# Talking to BamD: a nanobody, residue by residue

Our target is the outer membrane protein assembly factor BamD from *Vibrio parahaemolyticus*.

Target, BamD: FMRLNPTHEKMDWVLYMRGLSHMAQDRNFMHDLFSVDRSDRDPEPVKKAFDDFKKLLQRYPNSPYAEDSQKRMVALENRLANYDLATADFYLRREAWVAAINRSQELQKAYPDTEAARKSLTIQL

Starting binder, a nanobody: QVQLVESGGGLVQAGGSLRLACIASGRTSNIKAMAWFRQAPGKEREFVAAIDWSSGSTYYGESVKGRFTISRDNAKNTVYLQMNRLKPEDTAVYFCAATYVKNLDISSRRLYLFWGQGTQVTVSS

Predicted complex (target, then binder):
């Protein structure tokens, strides 16, 4: 399966390309479906992409892909926070007030400096 | 590639003080920030304090600001958390964390790449 040098020469590229593939999987899935609200979709491809870029940074901090991987991790965290906000908003719309508040509080703990966390404060007011 | 070892946890009465230490070893030259997080039973890990390695700037969670002080010893790759005026709600496992990610939102736990095993802090009333 892997013809690459196991020490690190091509492994950083493999992790980088896997991360990009998971991001493309998220885009292609939404593109191929009859979907109206992409914010409430399953975040699993986003989590996988994040983990691949995280592994790249952990193992190959001096990789030529490290700077881009770092930027993508920040963007993916914001996307994960947006999934949580969409969940809290769903509960609010369904008048599940306690669930909406609990979810927004969890979002604020998990992703405290995201725009989604700031928006979720209004649910508690 | 980075190992983090916490020490200094224990049992203390409310109003008391503890000093935690975290020693980093391994590939430490790429560390851009170190932080303390804590996790009470049944809760997500919560940001406590962080220090930016290049600037020396310190950051604190609202619940600990004014009571806790983070500091560093660059020569030994060690970060300290001085915890004063401890309250029962400070009871948690305290985790040291480190990252290679530059210009991150320093309170975002998902951008921290390396984690220690944790040290228990218990504050009795």
């Amino acid at each position: 399966f892997m013809r690459l040098n196991p020490t690190h020469e091509k492994m950083d590229w493999v992790l980088y390309m896997r991360g990009l593939s998971h991001m493309a999987q998220d885009r292609n899935f939404m593109h191929d479906l009859f979907s109206v609200d992409r914010s409430d979709r399953d975040p699993e491809p986003v989590k996988k992409a994040f983990d691949d870029f995280k592994k790249l940074l952990q193992r190959y901090p001096n990789s030529p892909y490290a700077e881009d991987s770092q930027k993508r991790m920040v963007a993916l965290e914001n996307r994960l926070a947006n999934y949580d906000l969409a969940t809290a908003d769903f509960y609010l719309r369904r008048e599940a007030w306690v669930a909406a508040i609990n979810r927004s509080q969890e979002l604020q703990k998990a992703y405290p400096d995201t725009e989604a966390a700031r928006k979720s404060l209004t649910i508690q007011l | 590639q980075v190992q983090l070892v916490e020490s200094g946890g224990g049992l203390v009465q409310a109003g008391g003080s503890l000093r935690l230490a975290c020693i980093a070893s391994g590939r430490t030259s790429n560390i851009k920030a170190m932080a303390w997080f804590r996790q009470a039973p049944g809760k997500e890990r919560e940001f406590v304090a962080a220090i930016d390695w290049s600037s020396g700037s310190t950051y604190y969670g609202e619940s600990v600001k004014g009571r806790f002080t983070i500091s560093r010893d660059n020569a030994k790759n060690t970060v300290y958390l001085q915890m004063n005026r401890l309250k029962p709600e400070d009871t948690a496992v305290y985790f040291c964390a480190a990252t290679y990610v530059k210009n991150l939102d320093i309170s975002s736990r998902r951008l921290y790449l390396f984690w220690g095993q944790g040290t228990q802090v218990t504050v009795s009333s």

Everything I say about structure or binding is computed from models, and no experiment has yet tested any of it.

## L113F with F114L

When L113F and F114L are modeled together in the nanobody, the complex with the target is strongly destabilized, by prediction. The incumbent, meaning the best design so far, is still the starting nanobody. Numbering simply counts along the chain. Both residues sit in CDR3, the long third loop. In the incumbent, L113 packs against K54, L57 and Q58 of BamD, and its backbone hydrogen-bonds to Q58, which F114 also touches. The variant has no reliably placed pose, so its new contacts can't be read. Perhaps the larger aromatic ring fits poorly where leucine sat.

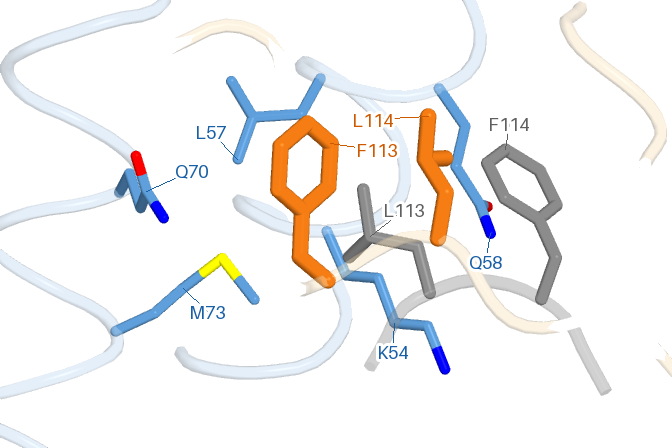
Binder mutations L113F and F114L near target residues K54, L57, Q58, Q70 and M73, with old side chains gray, new ones orange and target residues blue. Throughout, dashed lines are the polar contacts of just the one model drawn; the text counts only contacts that most of the models share.

## D105Y with L111I

Entry: D105Y plus L111I, binder against BamD, a predicted regression from the incumbent. Binder D105 sits beside D113 of the target, two negative charges close together. Y105 removes that clash, packs on target V74, N78, D113 and T114, and hydrogen-bonds to N78. Meanwhile, L111 gives up its packing on target F50 and M73, and I111 finds no steady partner. The lost greasy contact may outweigh the gains, though the two mutations are not separated here. The incumbent stays.

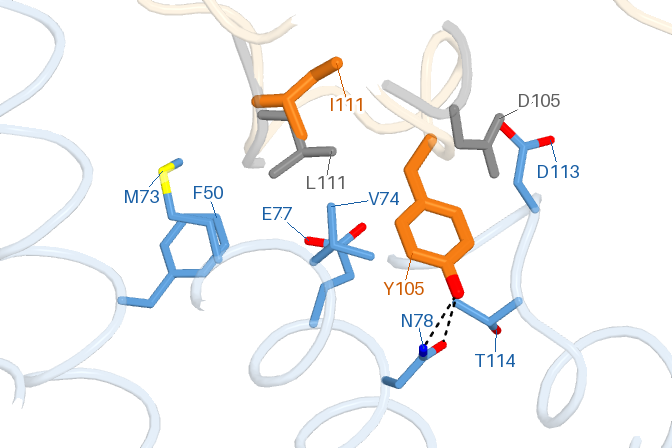
Binder mutations D105Y and L111I, shown with target residues F50, M73, V74, E77, N78, D113 and T114.

## Y100W with Y112N

The likely effect of Y100W and Y112N together is that binding gets much weaker. In the incumbent, binder Y100 lies against Q58 and P61 of the target, while Y112 only grazes K54. Tryptophan keeps the aromatic character at 100 but is bigger; asparagine at 112 is smaller and more polar. The model doesn't settle on a dependable pose, so we can't see what replaces the old contacts. Extra bulk at 100 is one possible reason. We keep the incumbent.

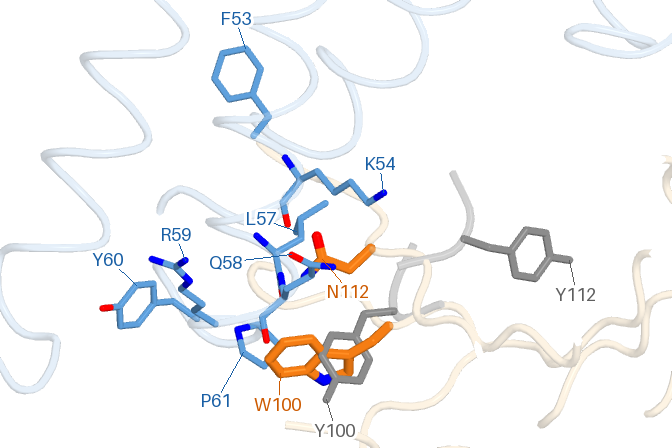
Binder mutations Y100W and Y112N, laid onto the earlier design's pose, with target residues F53, K54, L57, Q58, R59, Y60 and P61.

## S107N with L111I

Judged against the incumbent, S107N with L111I is predicted to confer greatly diminished binding to the target. At 107 little seems to change: serine hydrogen-bonds to target D113, and so does asparagine. At 111, the leucine's packing on target F50 and M73 disappears again. Isoleucine is just as greasy, but its different shape may not reach the same surface. Even so, these contacts alone don't explain so large a drop. The incumbent is unchanged.

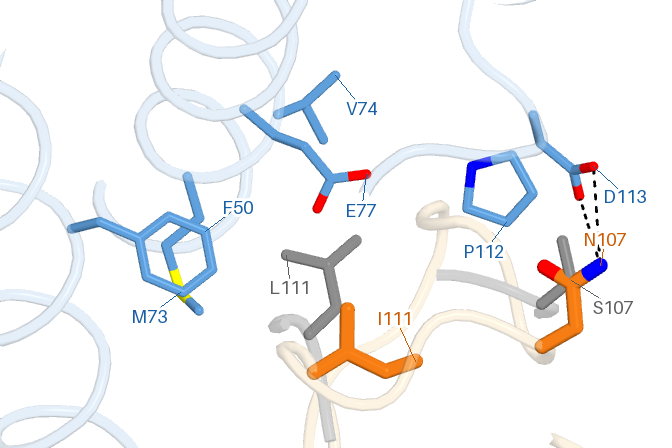
Binder mutations S107N and L111I, shown with target residues F50, M73, V74, E77, P112 and D113.

## Y100F with R110F

For the variant carrying Y100F and R110F, binding to the target probably deteriorates, and by a lot. Y100F takes away just a hydroxyl group. R110F is the more drastic swap: the arginine packs on F50 and Y111 of the target and hydrogen-bonds to Y111, and phenylalanine can offer packing but no charge and no side-chain hydrogen bond. That loss of polarity is a plausible reason, but with no trustworthy pose for the variant, it remains a guess. The incumbent holds.

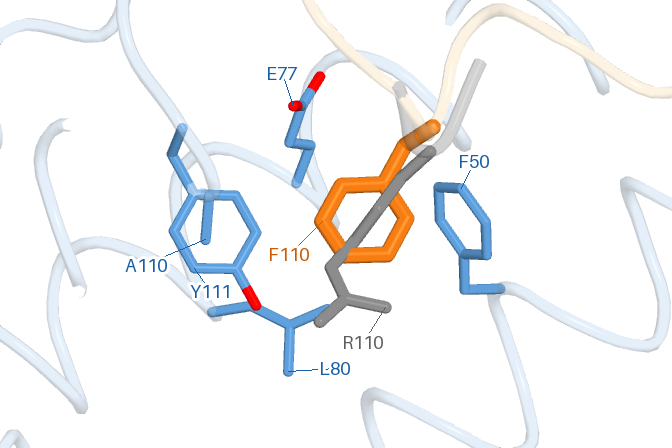
Binder mutation R110F, laid onto the earlier design's pose, with target residues F50, E77, L80, A110 and Y111.

## Y100D with L111T

Were the binder to take on Y100D and L111T, the expected result would be a large loss of binding. Here Y100, which rests on target Q58 and P61, becomes a small acid, and L111, which rests on F50 and M73, becomes a smaller, more polar threonine. Both mutations strip nonpolar surface from places that use it, which likely hurts. The modeled pose is again too uncertain to show new contacts or to divide the blame. The incumbent remains the starting nanobody.

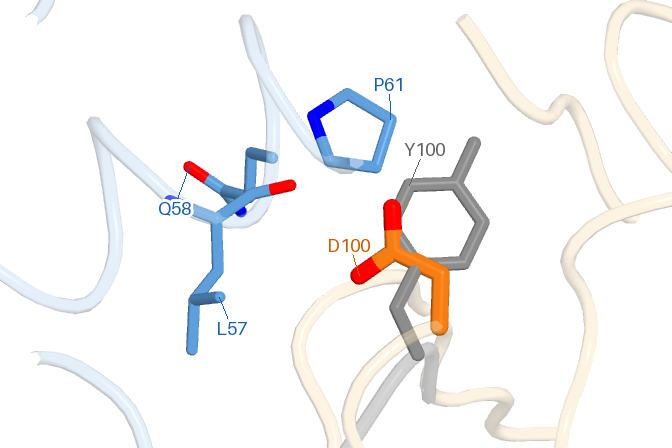
Binder mutation Y100D, laid onto the earlier design's pose, with target residues L57, Q58 and P61.

## K102N with R110E

When K102N and R110E are modeled together, the complex with the target is predicted to be heavily destabilized. K102 meets target Q70 through its backbone, so its side chain is not what makes that bond. R110E flips a positive charge to a negative one in a neighborhood that includes the target's own acid, E77. Repulsion there is a reasonable suspicion, but the variant's pose is not dependable enough to confirm it. The incumbent stays in place.

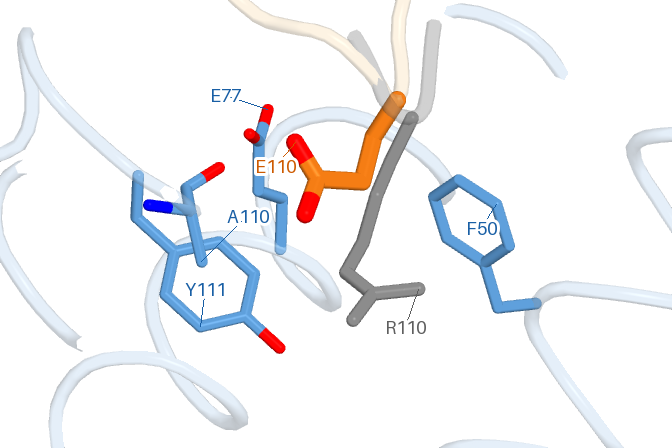
Binder mutation R110E, laid onto the earlier design's pose, with target residues F50, E77, A110 and Y111.

## V101M with D105R

Entry: V101M plus D105R, binder against BamD, a predicted improvement on the incumbent. At 101, valine touches only target Q70; the longer methionine also reaches L57 and M73. At 105, the aspartate that crowded target D113 becomes an arginine. It forms a salt bridge with E77, hydrogen-bonds to N78 and to the backbone of D113, and packs on D113 and T114. Nearby, binder L104 now packs on V74, and R110 bonds to the backbone of A110. Swapping a like charge for an opposite one probably helps, though methionine may share the credit. This variant becomes the incumbent.

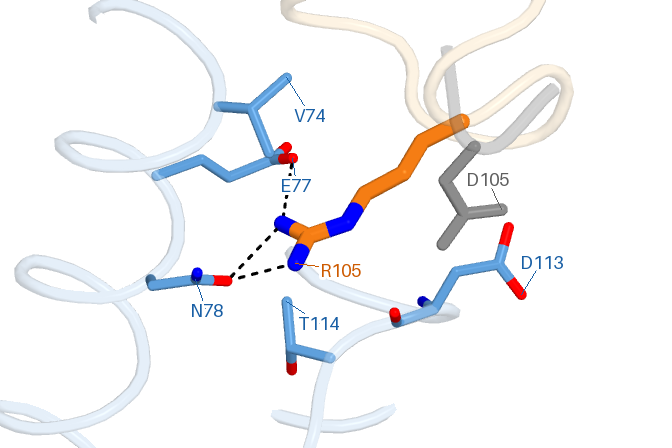
Binder mutation D105R, shown with target residues V74, E77, N78, D113 and T114.

## I106P with S107R

The likely effect of I106P and S107R, added to that new incumbent, is that binding gets stronger. I106 has no steady contact with the target, and P106 merely grazes D113. At 107, the serine's hydrogen bond to target D113 gives way to an arginine's salt bridge with the same residue, plus packing on P112. There is a cost: binder L104 lets go of V74, and L111 lets go of M73. The new charge pairing is the likeliest reason for the gain, but proline's part is unresolved. Both mutations are carried forward in the incumbent.

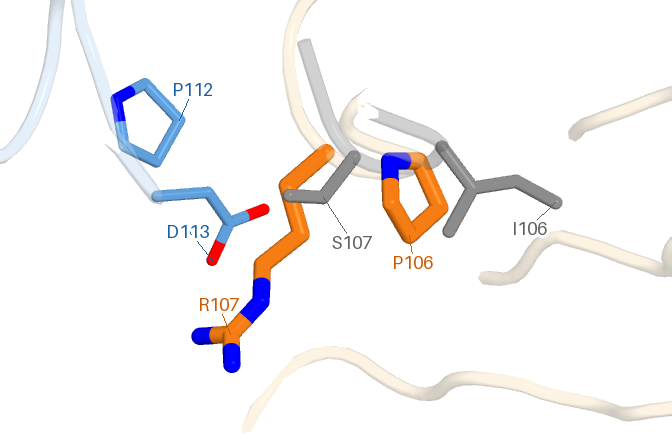
Binder mutations I106P and S107R, shown with target residues P112 and D113.

## R110N with L111D

Judged against the incumbent, R110N with L111D is predicted to confer far poorer binding to the target. Asparagine at 110 still packs on target F50 but loses Y111 and the hydrogen bond to the backbone of A110. At 111, leucine's packing on F50 is replaced by an aspartate close to E77, acid beside acid. That repulsion is a likely contributor. Around it, binder S108 trades its hydrogen bond with E77 for one with D113, and R105 loses its bond to N78. The incumbent stands.

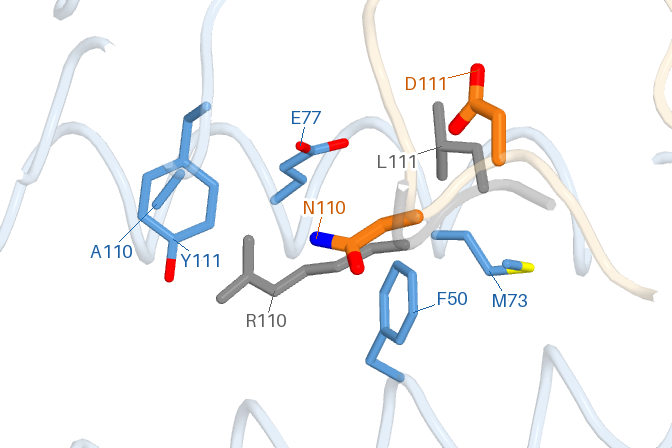
Binder mutations R110N and L111D, shown with target residues F50, M73, E77, A110 and Y111.

## S108Y with L111F

For the S108Y and L111F variant, binding to the target probably deteriorates. Yet the contact list grows. Y108 keeps serine's hydrogen bond to target E77 and adds packing on E77, A110, Y111 and P112; F111 packs on F50, M73, V74 and E77. What goes missing is the salt bridge from binder R105 to E77, which R110 takes over while losing its own holds on A110 and Y111. Perhaps the added bulk disturbs a good charge arrangement. The incumbent is retained.

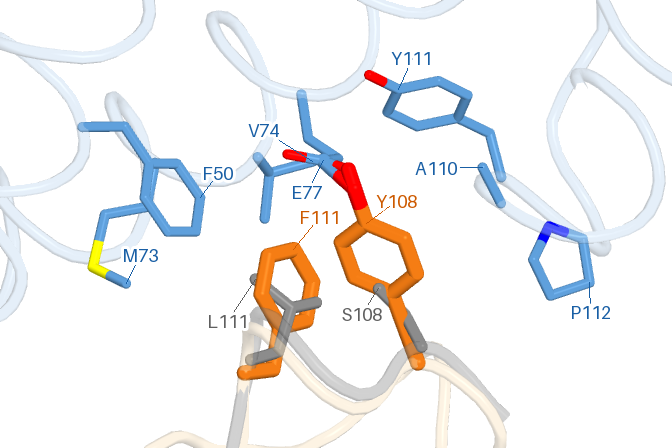
Binder mutations S108Y and L111F, shown with target residues F50, M73, V74, E77, A110, Y111 and P112.

## R110V with L113G

Were the binder to take on R110V and L113G, the expected result would be a loss of binding. Valine at 110 still packs on target F50 and Y111, and on E77 too, but the arginine's hydrogen bond to the backbone of A110 is gone. Glycine at 113 keeps the backbone hydrogen bond to Q58, yet has no side chain to cover K54, L57 and Q58. That missing nonpolar surface probably costs something; how much belongs to each mutation is unknown. The incumbent carries on.

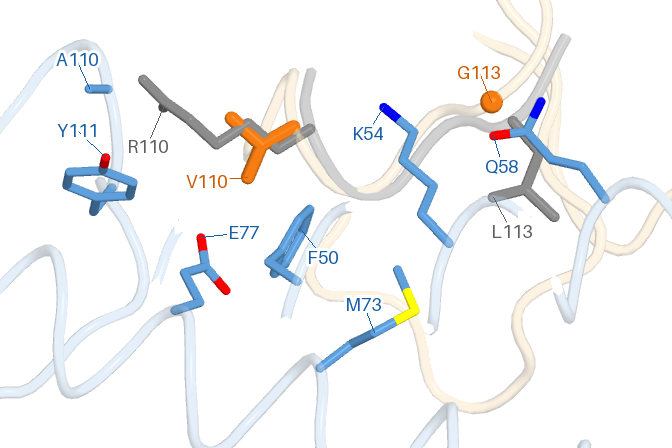
Binder mutations R110V and L113G, shown with target residues F50, K54, Q58, M73, E77, A110 and Y111.

## R107T with L113P

When R107T and L113P are modeled together, the complex with the target is predicted to be severely destabilized. Threonine at 107 still hydrogen-bonds to target D113 and packs on it, but the salt bridge and the contact with P112 vanish. Proline at 113 keeps K54 and Q58 as packing partners, while losing L57 and the backbone hydrogen bond to Q58. Losing a charge pair and a backbone bond together may explain much of the drop. The incumbent is kept.

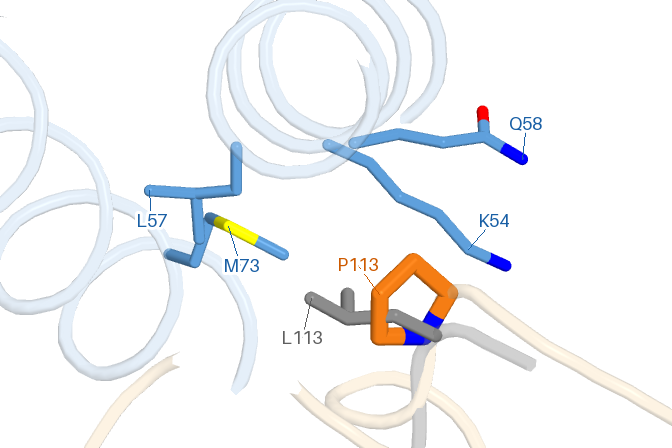
Binder mutation L113P, shown with target residues K54, L57, Q58 and M73.

## R107H with F114D

Entry: R107H plus F114D, binder against BamD, essentially no change from the incumbent, by prediction. Histidine stays on target P112 and D113, with hydrogen bonds to D113 from both side chain and backbone in place of the salt bridge. D114 has no steady contact, so phenylalanine's packing on Q58 is lost. Small contacts shift elsewhere, some gained and some lost. Histidine's polar ring may be an adequate stand-in at 107, but one mutation could also be masking the other. The incumbent stays.

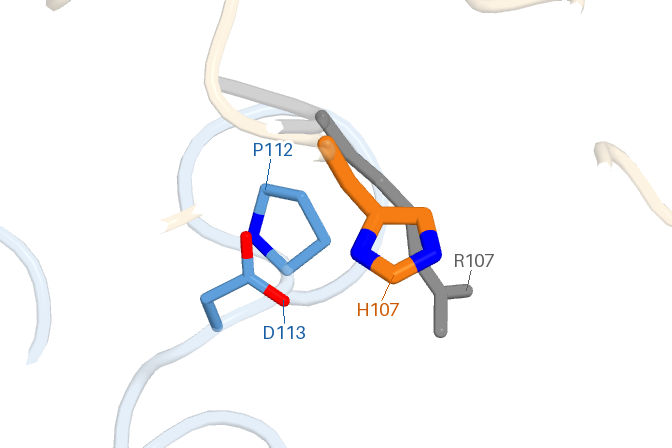
Binder mutation R107H, shown with target residues P112 and D113.

## M101Q with R110W

The likely effect of M101Q and R110W together is that binding gets weaker. Glutamine at 101 keeps target L57 and Q70 but drops M73. Tryptophan at 110 packs broadly, on F50, E77, L80 and Y111, yet gives up arginine's hydrogen bond to the backbone of A110. Binder L111 also moves from F50 to M73 and V74. Aromatic surface perhaps can't replace a charged, hydrogen-bonding side chain at 110, though M101Q may contribute too. No change of incumbent.

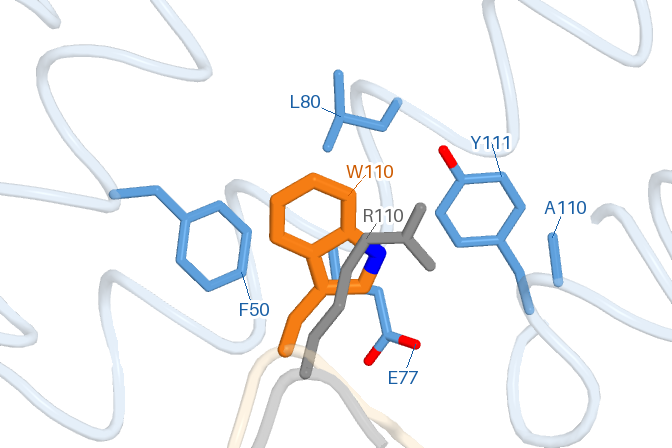
Binder mutation R110W, shown with target residues F50, E77, L80, A110 and Y111.

## R27L with N30R

Judged against the incumbent, R27L with N30R is predicted to confer practically no change in binding to the target. Now we're in CDR1, the first loop. R27 packs on target P61, and leucine only skims it. N30 packs on P61 and hydrogen-bonds to N62; arginine keeps the bond and loses the packing. So this edge of the interface appears tolerant, perhaps because the polar link to N62 survives. The incumbent remains.

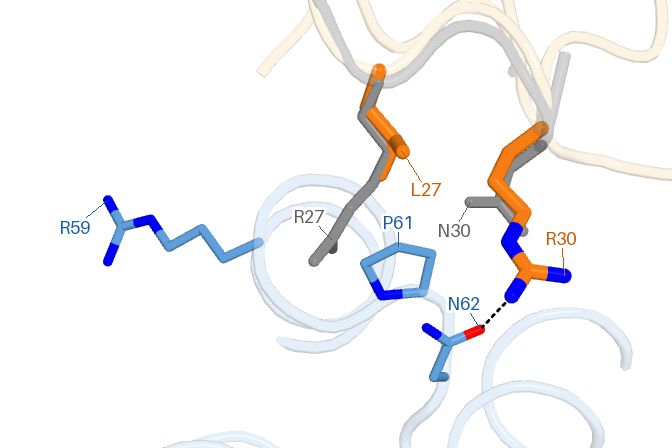
Binder mutations R27L and N30R, shown with target residues R59, P61 and N62.

## R27V with R105N

For the R27V and R105N variant, binding to the target probably deteriorates. V27 has no steady contact where R27 packed on target P61. At 105 the loss is broader: the salt bridge with E77, the bonds to N78 and the D113 backbone, and the packing on D113 and T114 all go, leaving one hydrogen bond to the backbone of P112. Asparagine is shorter and uncharged, which probably matters here, although the pair isn't separated. The incumbent is unmoved.

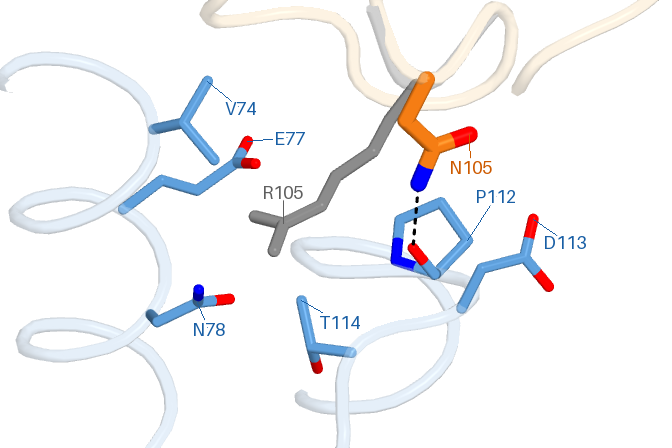
Binder mutation R105N, shown with target residues V74, E77, N78, P112, D113 and T114.

## L111G with L113M

Were the binder to take on L111G and L113M, the expected result would be next to no change in binding. Methionine at 113 reproduces every leucine contact: K54, L57, Q58 and the backbone bond to Q58. It is also nonpolar and similar in size, which likely explains the easy exchange. Glycine at 111 only brushes target F50, while binder R110 swaps its contacts with A110 and Y111 for K54 and L80. The incumbent is kept, and it is our final design: the starting nanobody plus V101M, D105R, I106P and S107R, predicted to bind far better than the start.

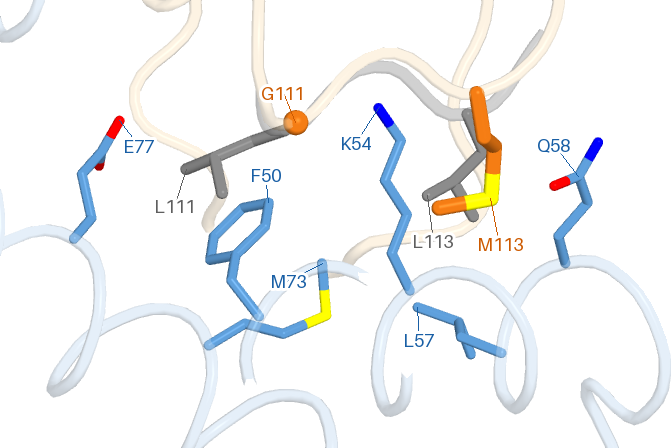
Binder mutations L111G and L113M, shown with target residues F50, K54, L57, Q58, M73 and E77.

Final design: QVQLVESGGGLVQAGGSLRLACIASGRTSNIKAMAWFRQAPGKEREFVAAIDWSSGSTYYGESVKGRFTISRDNAKNTVYLQMNRLKPEDTAVYFCAATYMKNLRPRSRRLYLFWGQGTQVTVSS

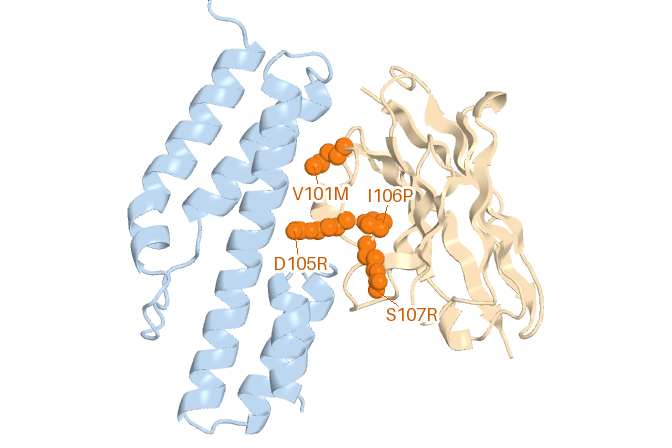
The whole final complex, with the target pale blue, the binder pale orange and the side chains that differ from the start as orange spheres.

## What BamD wants from this binder

The predictions favor a CDR3 that answers the target's acids with positive charge. At 105, arginine facing E77 and D113 appears in the improved design, while the asparagine and tyrosine variants fall behind. At 107, arginine pairs with D113; histidine looks tolerable, threonine doubtful. At 110, keep arginine: phenylalanine, glutamate, asparagine, valine and tryptophan all come with weaker predicted binding, though never tested alone.

Between those charges, the target asks for nonpolar surface. Position 113 favors leucine or methionine over K54, L57 and Q58; phenylalanine, glycine and proline all appear in weaker variants. Methionine at 101 suits L57, Q70 and M73. Tyrosine at 100 is best left alone, since tryptophan, phenylalanine and aspartate each appear in much weaker variants.

Position 111 is less settled. Isoleucine, threonine, aspartate and phenylalanine all sit in losing pairs, yet glycine seems harmless in the later design, so leucine is a safe default rather than a proven need. Serine at 108 holds E77 without bulk. CDR1 positions 27 and 30 look forgiving.

What to avoid, then, is acid near E77 or D113, and the assumption that more contacts mean tighter binding: S108Y with L111F gains many and is still predicted to bind less well. And because every variant here carries two mutations, treat each single-position lesson as a lead to test, not a settled rule.